Changing a minibinder against a VOC family protein, side chain by side chain

The chemical problem at this site is that greasy and charged groups sit close together. The target, a VOC family protein, presents a tyrosine and a pair of leucines on a helix, with acidic side chains, a lysine and some exposed backbone nearby. A binder has to cover the nonpolar surface while leaving the polar groups with either a partner or access to water.

The target sequence is: MAFTLEQLDHIVLTVANIHATTDFYTEVLGMDIVTFSGRTALKFGDQKINLHQRGHEFEPKACRPTPGAADLCFITLTPMEEVVEYLNLLKVHIEEGPVERAGAVGKLMSVYIRDPDQNLIEISNYV

The starting binder, 65 residues long, is: GLSPGQVKQLRKLVEIAVDAYEDGDTSKFARVRAFIKRKIDEDPGAPGEASKEIDPEAWALVIAN

The two are predicted to dock like this:
């Protein structure tokens, strides 16, 4: 029997400091904090990122839950020039871009930043 | 309307603008204020939502003519 996957519902990030992460993902990336049963997630669009505190991860968990191991690409409808302007006002370092990249649906115009654990965060428009 | 995350982004921008004003950095104040005003013009409901979450004196400083 075969089956079909439709979408990525969520990922888990293991983080050094949950407050540092939620501050970054809300203030810089505009995500919403969701909490329940002592657990914290960051919601955006129809997806979420569940957060595990390093050393206190919930089971079942990744084999090697490591802060800084993620490389994530987010799509935004906000024009890239406005994204760059916002990041500059907040003094968030743009490590690379704007630059063209190949995405899953088509070409992207992307900038790259780092989160508090040095995860690589790509912010992209479809072009 | 603004999501909770978008309100936090706006609150952060207002904080940056107020800090620039208090530091006498008129160039930075003007740039941040202009950015905020453009975002408000794009979302007419944003001022009402912002007033619920942002210090009224800070908001007045940034939005005053």
């Amino acid at each position: 029997m075969a089956f079909t996957l439709e979408q990525l519902d969520h990922i888990v990030l293991t983080v050094a400091n949950i407050h540092a992460t939620t501050d970054f993902y809300t203030e810089v990336l505009g995500m919403d904090i969701v909490t329940f049963s002592g657990r914290t997630a960051l919601k955006f669009g129809d997806q979420k990122i569940n957060l595990h505190q390093r050393g206190h991860e919930f089971e079942p968990k990744a084999c090697r839950p490591t802060p800084g191991a993620a490389d994530l690409c987010f799509i935004t409808l906000t024009p890239m020039e406005e994204v760059v302007e916002y990041l500059n006002l907040l003094k968030v370092h743009i490590e690379e871009g704007p630059v063209e990249r190949a995405g899953a649906v088509g070409k992207l115009m992307s900038v790259y930043i780092r989160d508090p654990d040095q995860n690589l965060i790509e912010i992209s428009n479809y072009v | 309307g603004l999501s909770p995350g978008q309100v936090k982004q706006l609150r952060k921008l207002v904080e940056i603008a107020v800090d620039a004003y208090e530091d006498g950095d008129t160039s930075k104040f003007a740039r941040v204020r202009a950015f905020i005003k453009r975002k408000i013009d794009e979302d007419p409901g944003a001022p009402g939502e912002a007033s619920k979450e942002i210090d009224p004196e800070a908001w007045a400083l940034v939005i005053a003519n």

All structures and effects on binding described here are computed, and none has been measured.

The binder starts out using two helices. On the first, Pro4 rests against target Asp32, and Gly5 makes a backbone hydrogen bond to the same residue. Binder Lys8 lies against target Thr26, while Gln9 fits among target Glu27, Gly30 and Tyr86 and hydrogen bonds to the backbone of Val28. Binder Leu13 covers target Tyr86 and Leu89, and Ile16 meets target Leu90.

On the second helix, Phe35 lies across target Glu85, Tyr86 and Leu89. Binder Arg38 and Lys39 form salt bridges with target Glu85 and Glu82, respectively. Like charges also meet, with binder Lys28 near target Lys91 and binder Glu42 near target Glu82. Every change below is made in the binder, on the running best, which at first is this starting design.

The first candidate has arginine in place of Gln9 and threonine in place of Val32. With these applied, predicted binding is greatly reduced, and the binder has no reliable placement on the target. Val32 only grazes target Leu89, whereas Gln9 is hydrogen bonded to the target backbone. I would suspect the loss of glutamine, although a paired change cannot establish that.

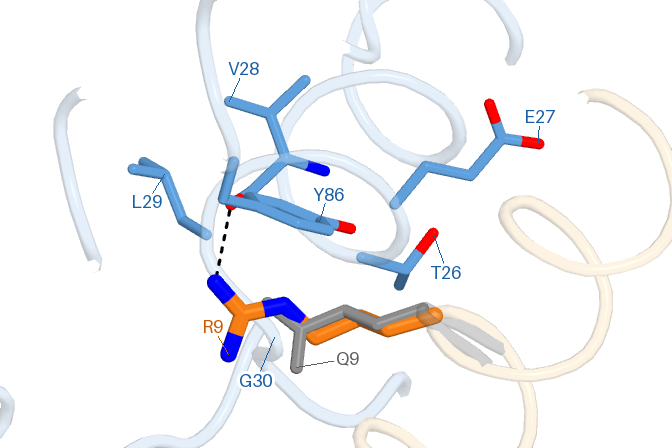
Arginine in place of Gln9 near target Glu27, Val28, Gly30 and Tyr86, with the old side chain gray, the new one orange and target residues blue. Only one of the repeated predictions is pictured each time, with dashes for its possible hydrogen bonds; a bond that most other predictions lack is treated as absent in the text.

Against the target, valine in place of both Leu13 and Ile16 makes for a worse predicted binder. Val13 keeps target Tyr86 but loses Leu89, and Val16 gives up target Leu90 for a glancing contact with Leu89. Valine is nonpolar too, so the likely trouble is its shorter reach from the first helix, though the two changes cannot be weighed separately.

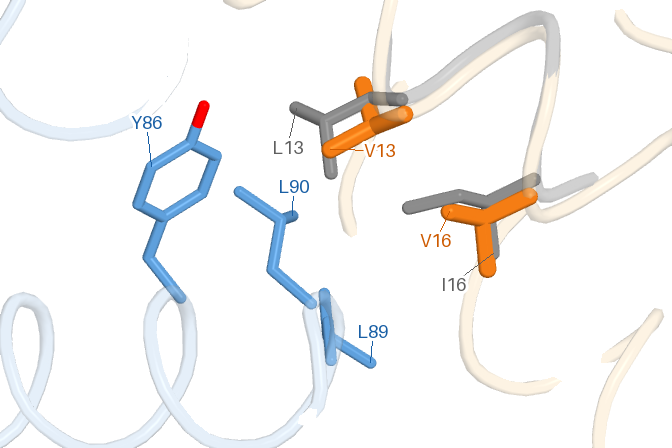
Valine in place of Leu13 and Ile16, beside target Tyr86, Leu89 and Leu90.

The variant with isoleucine in place of Gln9 is predicted to engage the target far less strongly than the running best does. No dependable bound structure emerges, and this time position 9 alone is responsible. Isoleucine branches close to the backbone and has no amide, so it probably loses both glutamine's fit and its hydrogen bond to target Val28.

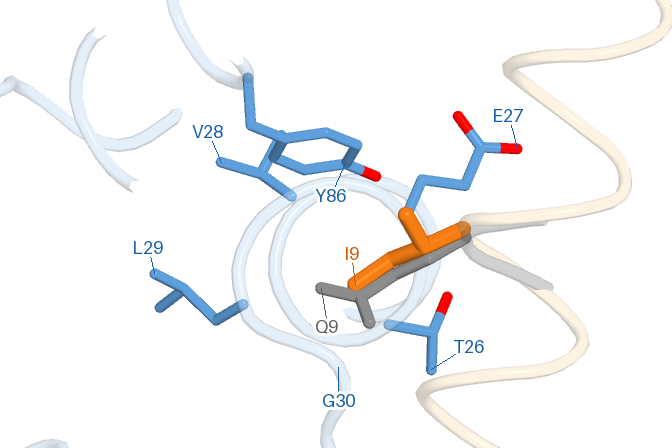
Isoleucine in place of Gln9, laid onto the earlier pose near target Glu27, Val28, Gly30 and Tyr86.

With methionine in place of Leu13, binding is expected to be reduced. Methionine still lies against target Tyr86 but drops leucine's contact with Leu89. The two side chains are similar in volume, which suggests that shape matters: leucine's forked tip spans neighbouring target residues in a way the flexible, unbranched chain does not.

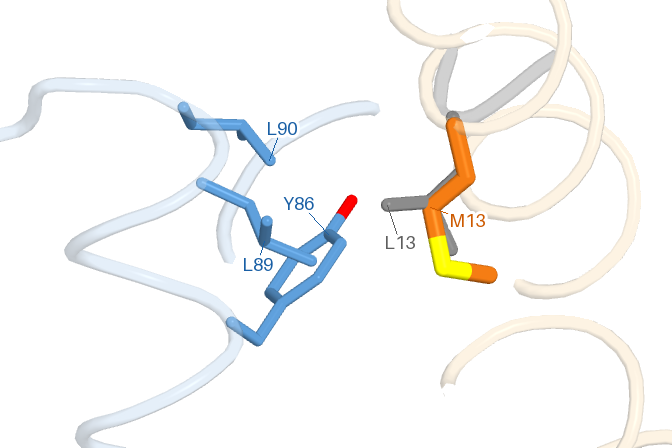
Methionine in place of Leu13, beside target Tyr86, Leu89 and Leu90.

Glutamine in place of Gly5, together with histidine in place of Arg38, makes for a much worse predicted binder. The complex is too uncertain to read new contacts from. Glutamine adds bulk where the binder's backbone approaches target Asp32, and histidine, shorter and mostly neutral, is a poor substitute in the salt bridge to target Glu85. Either or both could be responsible.

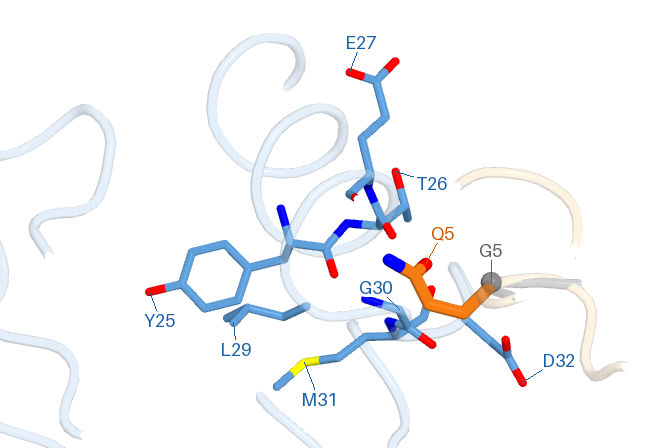
Glutamine in place of Gly5, laid onto the earlier pose near target Gly30, Met31 and Asp32.

The variant with arginine in place of Lys8 and lysine in place of Gln9 is computed to engage the target far more weakly than the running best, and it finds no convincing position. Position 8, which lay against target Thr26, stays positive. Position 9 trades a neutral amide for a charge that may be costly to bury, making it the likelier cause.

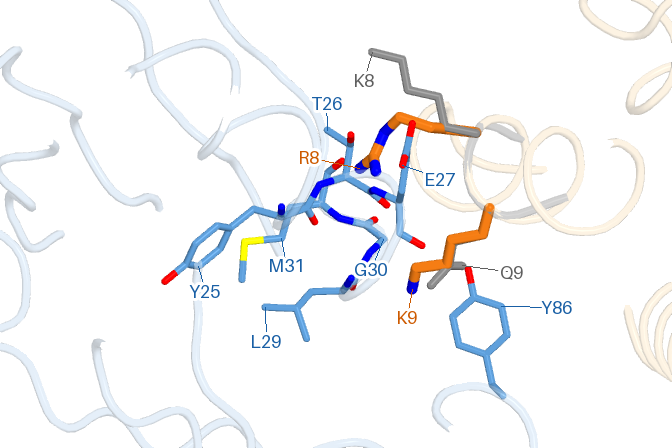
Arginine in place of Lys8 and lysine in place of Gln9, laid onto the earlier pose near target Thr26, Glu27, Gly30 and Tyr86.

With glutamine in place of Leu13, modelled binding falls sharply, and the way the two proteins meet becomes uncertain. Leucine offered hydrocarbon to target Tyr86 and Leu89. An amide in that spot would presumably have to shed water without finding good hydrogen bonds in return.

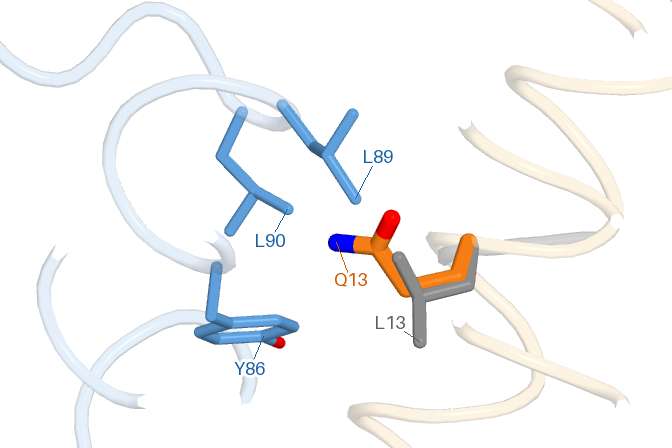
Glutamine in place of Leu13, laid onto the earlier pose beside target Tyr86, Leu89 and Leu90.

Threonine in place of Ser27 makes for an essentially unchanged binder in the prediction. This position is on the second helix, and neither residue keeps up any contact with the target, so an extra methyl group has little to act on. The starting design remains the running best.

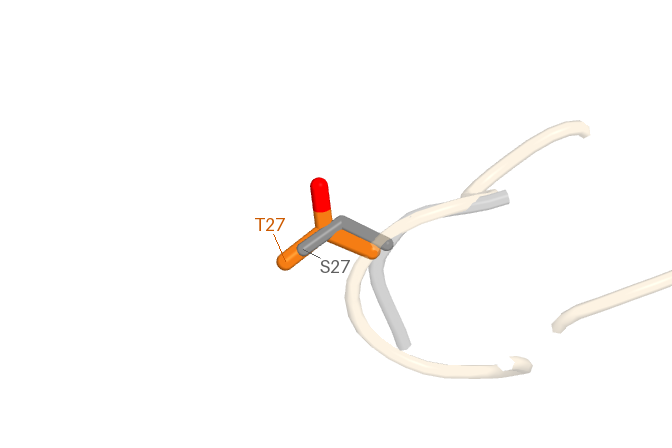
Threonine in place of Ser27, with no target residue close enough to draw.

The variant with arginine in place of Pro4 is predicted to engage the target less strongly than the running best. Proline sat against target Asp32, while arginine only brushes it and forms no salt bridge despite the opposite charge. The compact ring may simply fit better, and proline often suits the first turn of a helix.

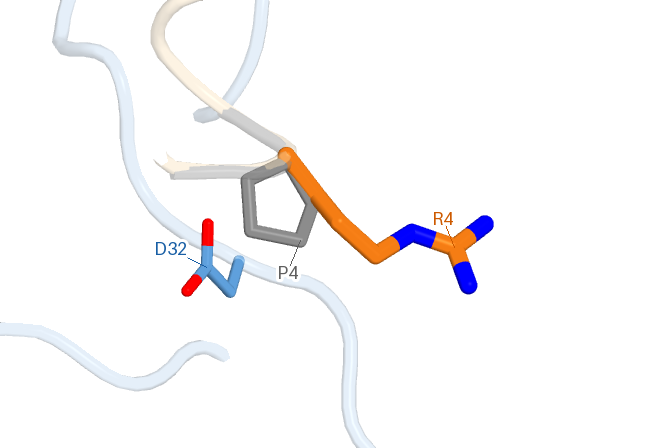
Arginine in place of Pro4, beside target Asp32.

With tyrosine in place of Pro47, predicted binding is enhanced, and this candidate becomes the running best. The position is on the third helix, where neither residue has a lasting contact with the target, so the contacts do not explain the gain. An effect on the binder's own fold is possible, but that is a guess.

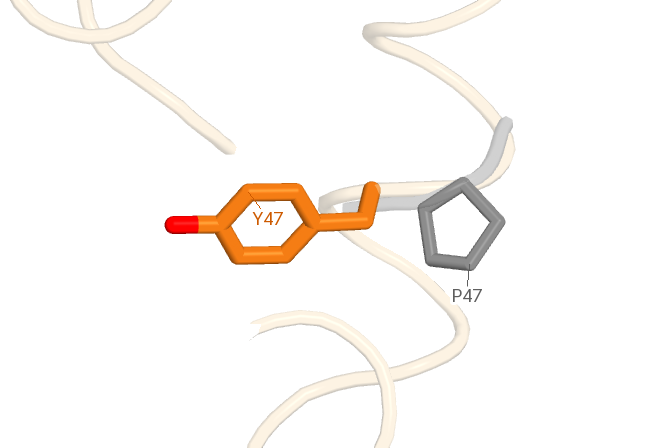
Tyrosine in place of Pro47, with no target residue close enough to draw.

Against the target, tyrosine in place of Arg38 makes for a worse predicted binder. Arginine's salt bridge to target Glu85 goes, and tyrosine instead leans on target Glu82 and hydrogen bonds to it. Binder Arg31 now pairs with Glu85 and touches target Leu89. These new contacts apparently do not repay the loss of the original charge pair.

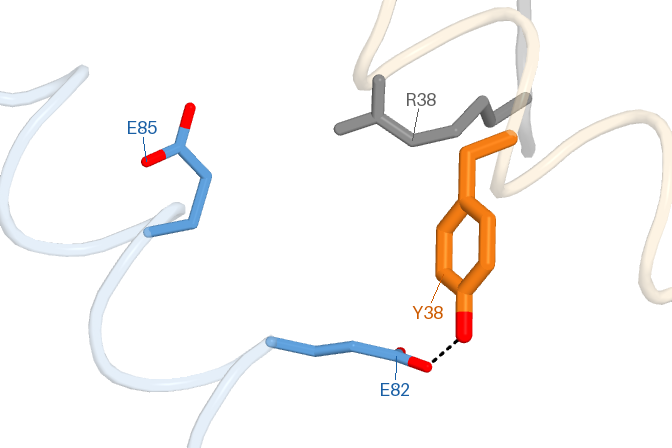
Tyrosine in place of Arg38, beside target Glu82 and Glu85.

The variant with phenylalanine in place of Leu13 is expected to engage the target much less strongly than the running best. Where leucine fitted against target Tyr86 and Leu89, there is now no trustworthy bound arrangement. The side chain is still nonpolar, so the size and rigidity of the ring are the probable difficulty.

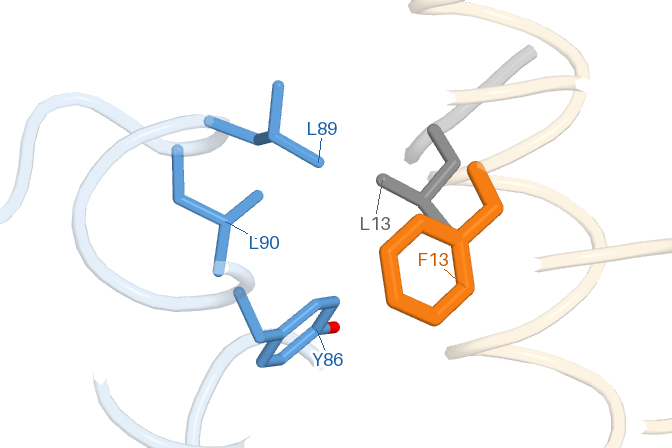
Phenylalanine in place of Leu13, beside target Tyr86, Leu89 and Leu90.

With serine in place of Lys28, computed binding is enhanced. The lysine held a positive charge on the second helix close to target Lys91, while serine makes no persistent contact at all. The gain most likely comes from removing that repulsion. Ser28 joins Tyr47 in the running best.

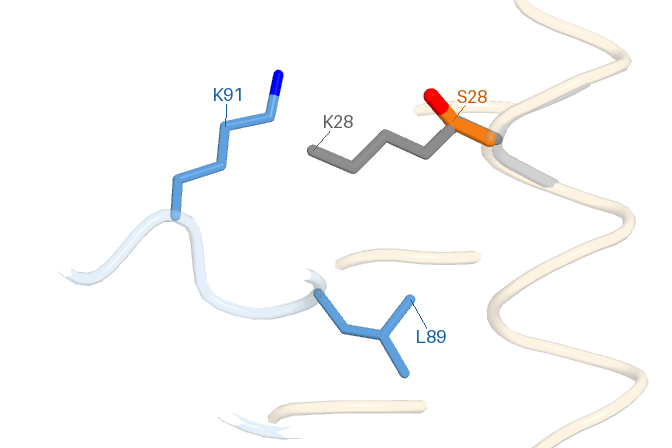
Serine in place of Lys28, near target Leu89 and Lys91.

Tyrosine in place of Gln9, with leucine in place of Ile16, makes for a far worse predicted binder, one that cannot be placed on the target with confidence. A bulky ring is unlikely to reproduce glutamine's approach to the backbone of target Val28. The change beside target Leu90 looks milder, but its share is unknown.

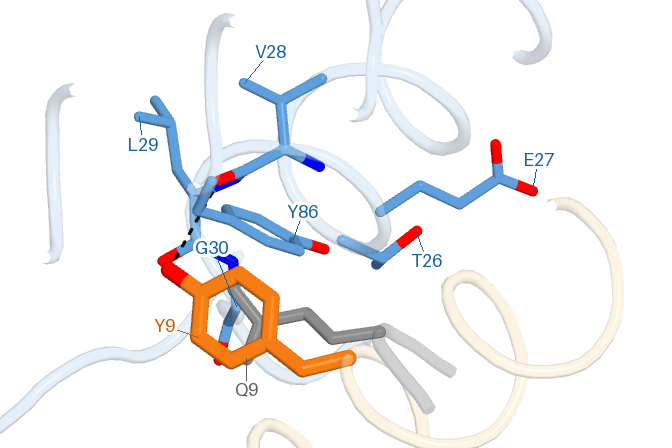
Tyrosine in place of Gln9, near target Glu27, Val28, Gly30 and Tyr86.

The variant with leucine in place of Lys12 is modelled as engaging the target less strongly than the running best. In that design, this first-helix lysine lies against target Glu27 and Leu90 and forms a salt bridge with Glu27. Leucine keeps the packing but loses the bridge, which probably accounts for the drop. Binder Lys8 gains a salt bridge to target Asp23, a hydrogen bond to Thr26 and contact with Glu27, without making up the difference.

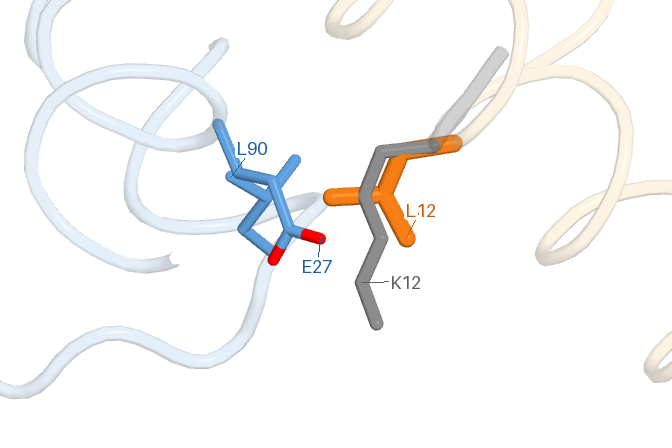
Leucine in place of Lys12, beside target Glu27 and Leu90.

With phenylalanine in place of Leu13, now on the design carrying Ser28, predicted binding is greatly reduced. Here the ring does settle against target Tyr86, Leu89 and Leu90, and binder Ser3 gains a hydrogen bond to target Asp32. However, binder Pro4 comes off Asp32, and Lys12 loses both its packing and its salt bridge with target Glu27. The ring seems to fit only by disturbing the rest of the helix's contacts.

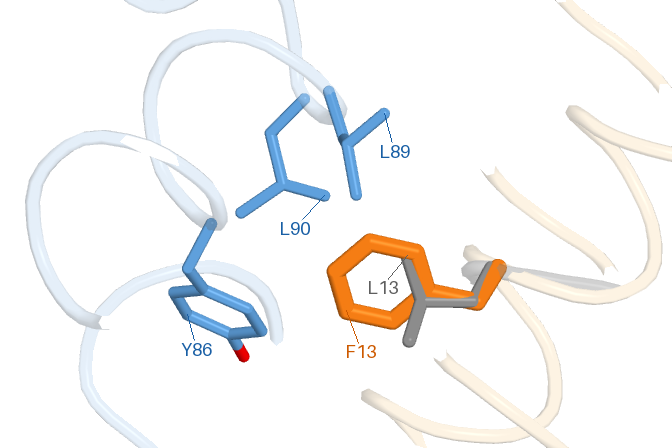
Phenylalanine in place of Leu13, with target Tyr86, Leu89 and Leu90.

Glycine in place of Phe35 makes for a much worse binder in the prediction, leaving no well-defined complex. In the running best, the ring spreads over target Glu82, Glu85, Tyr86 and Leu89. Glycine removes that whole surface and also tends to loosen helices, and both effects may contribute.

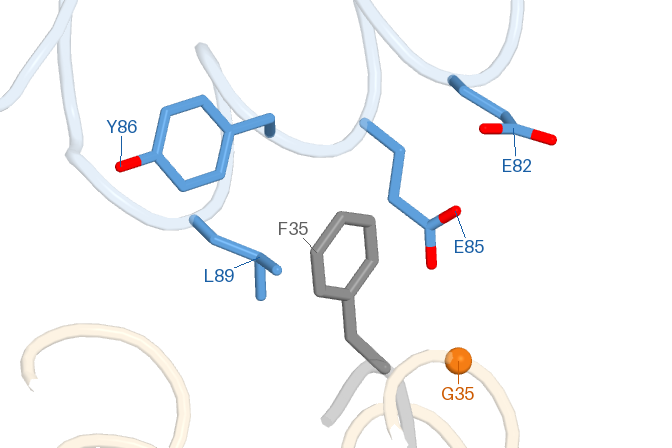
Glycine in place of Phe35, beside target Glu82, Glu85, Tyr86 and Leu89.

The variant with arginine in place of Gln6 and glutamate in place of Lys39 is predicted to engage the target less strongly than the running best. Position 6 only skims target Gly30 before and after. At position 39, a salt bridge with target Glu82 becomes a meeting of negative charges, and binder Lys12 also loses its bridge to target Glu27. The charge reversal is the natural suspect, though it is not tested alone.

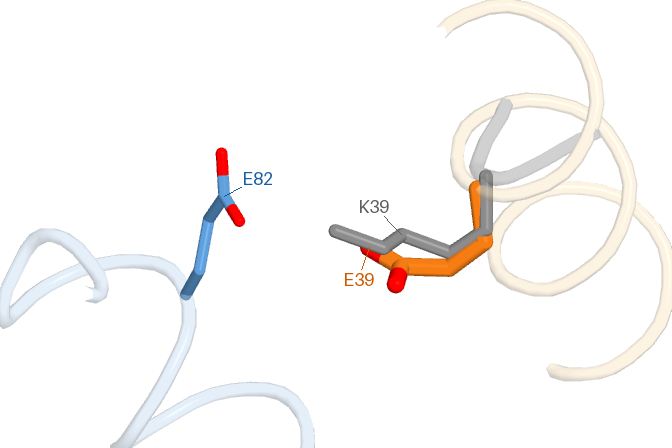
Glutamate in place of Lys39, beside target Glu82.

With tyrosine in place of Ser28 and valine in place of Ile40, binding is expected to be enhanced, and both changes are kept. Serine stood clear of the target, but tyrosine lies against target Leu89 and Lys91 and hydrogen bonds to the backbone of Leu89, without bringing back a positive charge. Position 40 has no regular target contact either way. That points to tyrosine, although a contribution from valine cannot be excluded.

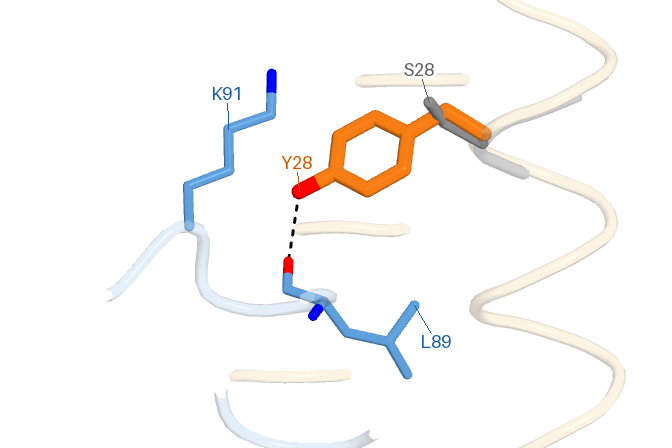
Tyrosine in place of Ser28, beside target Leu89 and Lys91.

That candidate is the best overall. It carries tyrosine in place of Lys28, valine in place of Ile40 and tyrosine in place of Pro47, and it is predicted to bind far better than the start, with a confidently modelled interface.

Its sequence is: GLSPGQVKQLRKLVEIAVDAYEDGDTSYFARVRAFIKRKVDEDPGAYGEASKEIDPEAWALVIAN

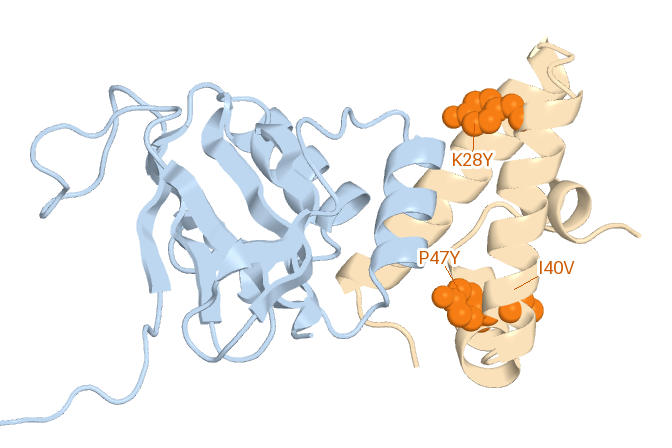
The whole final complex, with the target pale blue, the binder pale orange and the side chains that differ from the start as orange spheres.

For this target, the predictions favor a closely fitted centre made of binder Gln9, Leu13 and Phe35. Position 9 does best with a neutral amide that reaches the backbone of target Val28. Position 13 wants leucine's size and shape against target Tyr86, Leu89 and Leu90, and position 35 wants a broad nonpolar face on the same target helix. Pro4 is worth keeping beside target Asp32, and so probably are binder Gly5 and Ile16, though those two are only changed in pairs.

Around that centre, the predictions favor positive side chains at binder positions 12, 38 and 39, facing target Glu27, Glu85 and Glu82. Position 28 prefers a neutral residue, with tyrosine in the best design, and Tyr47 helps for reasons the interface does not reveal. The things to avoid are a positive charge next to target Lys91, an acid at position 39, stripping the ring from position 35, replacing Gln9, and putting anything shorter, unbranched, polar or aromatic in place of Leu13.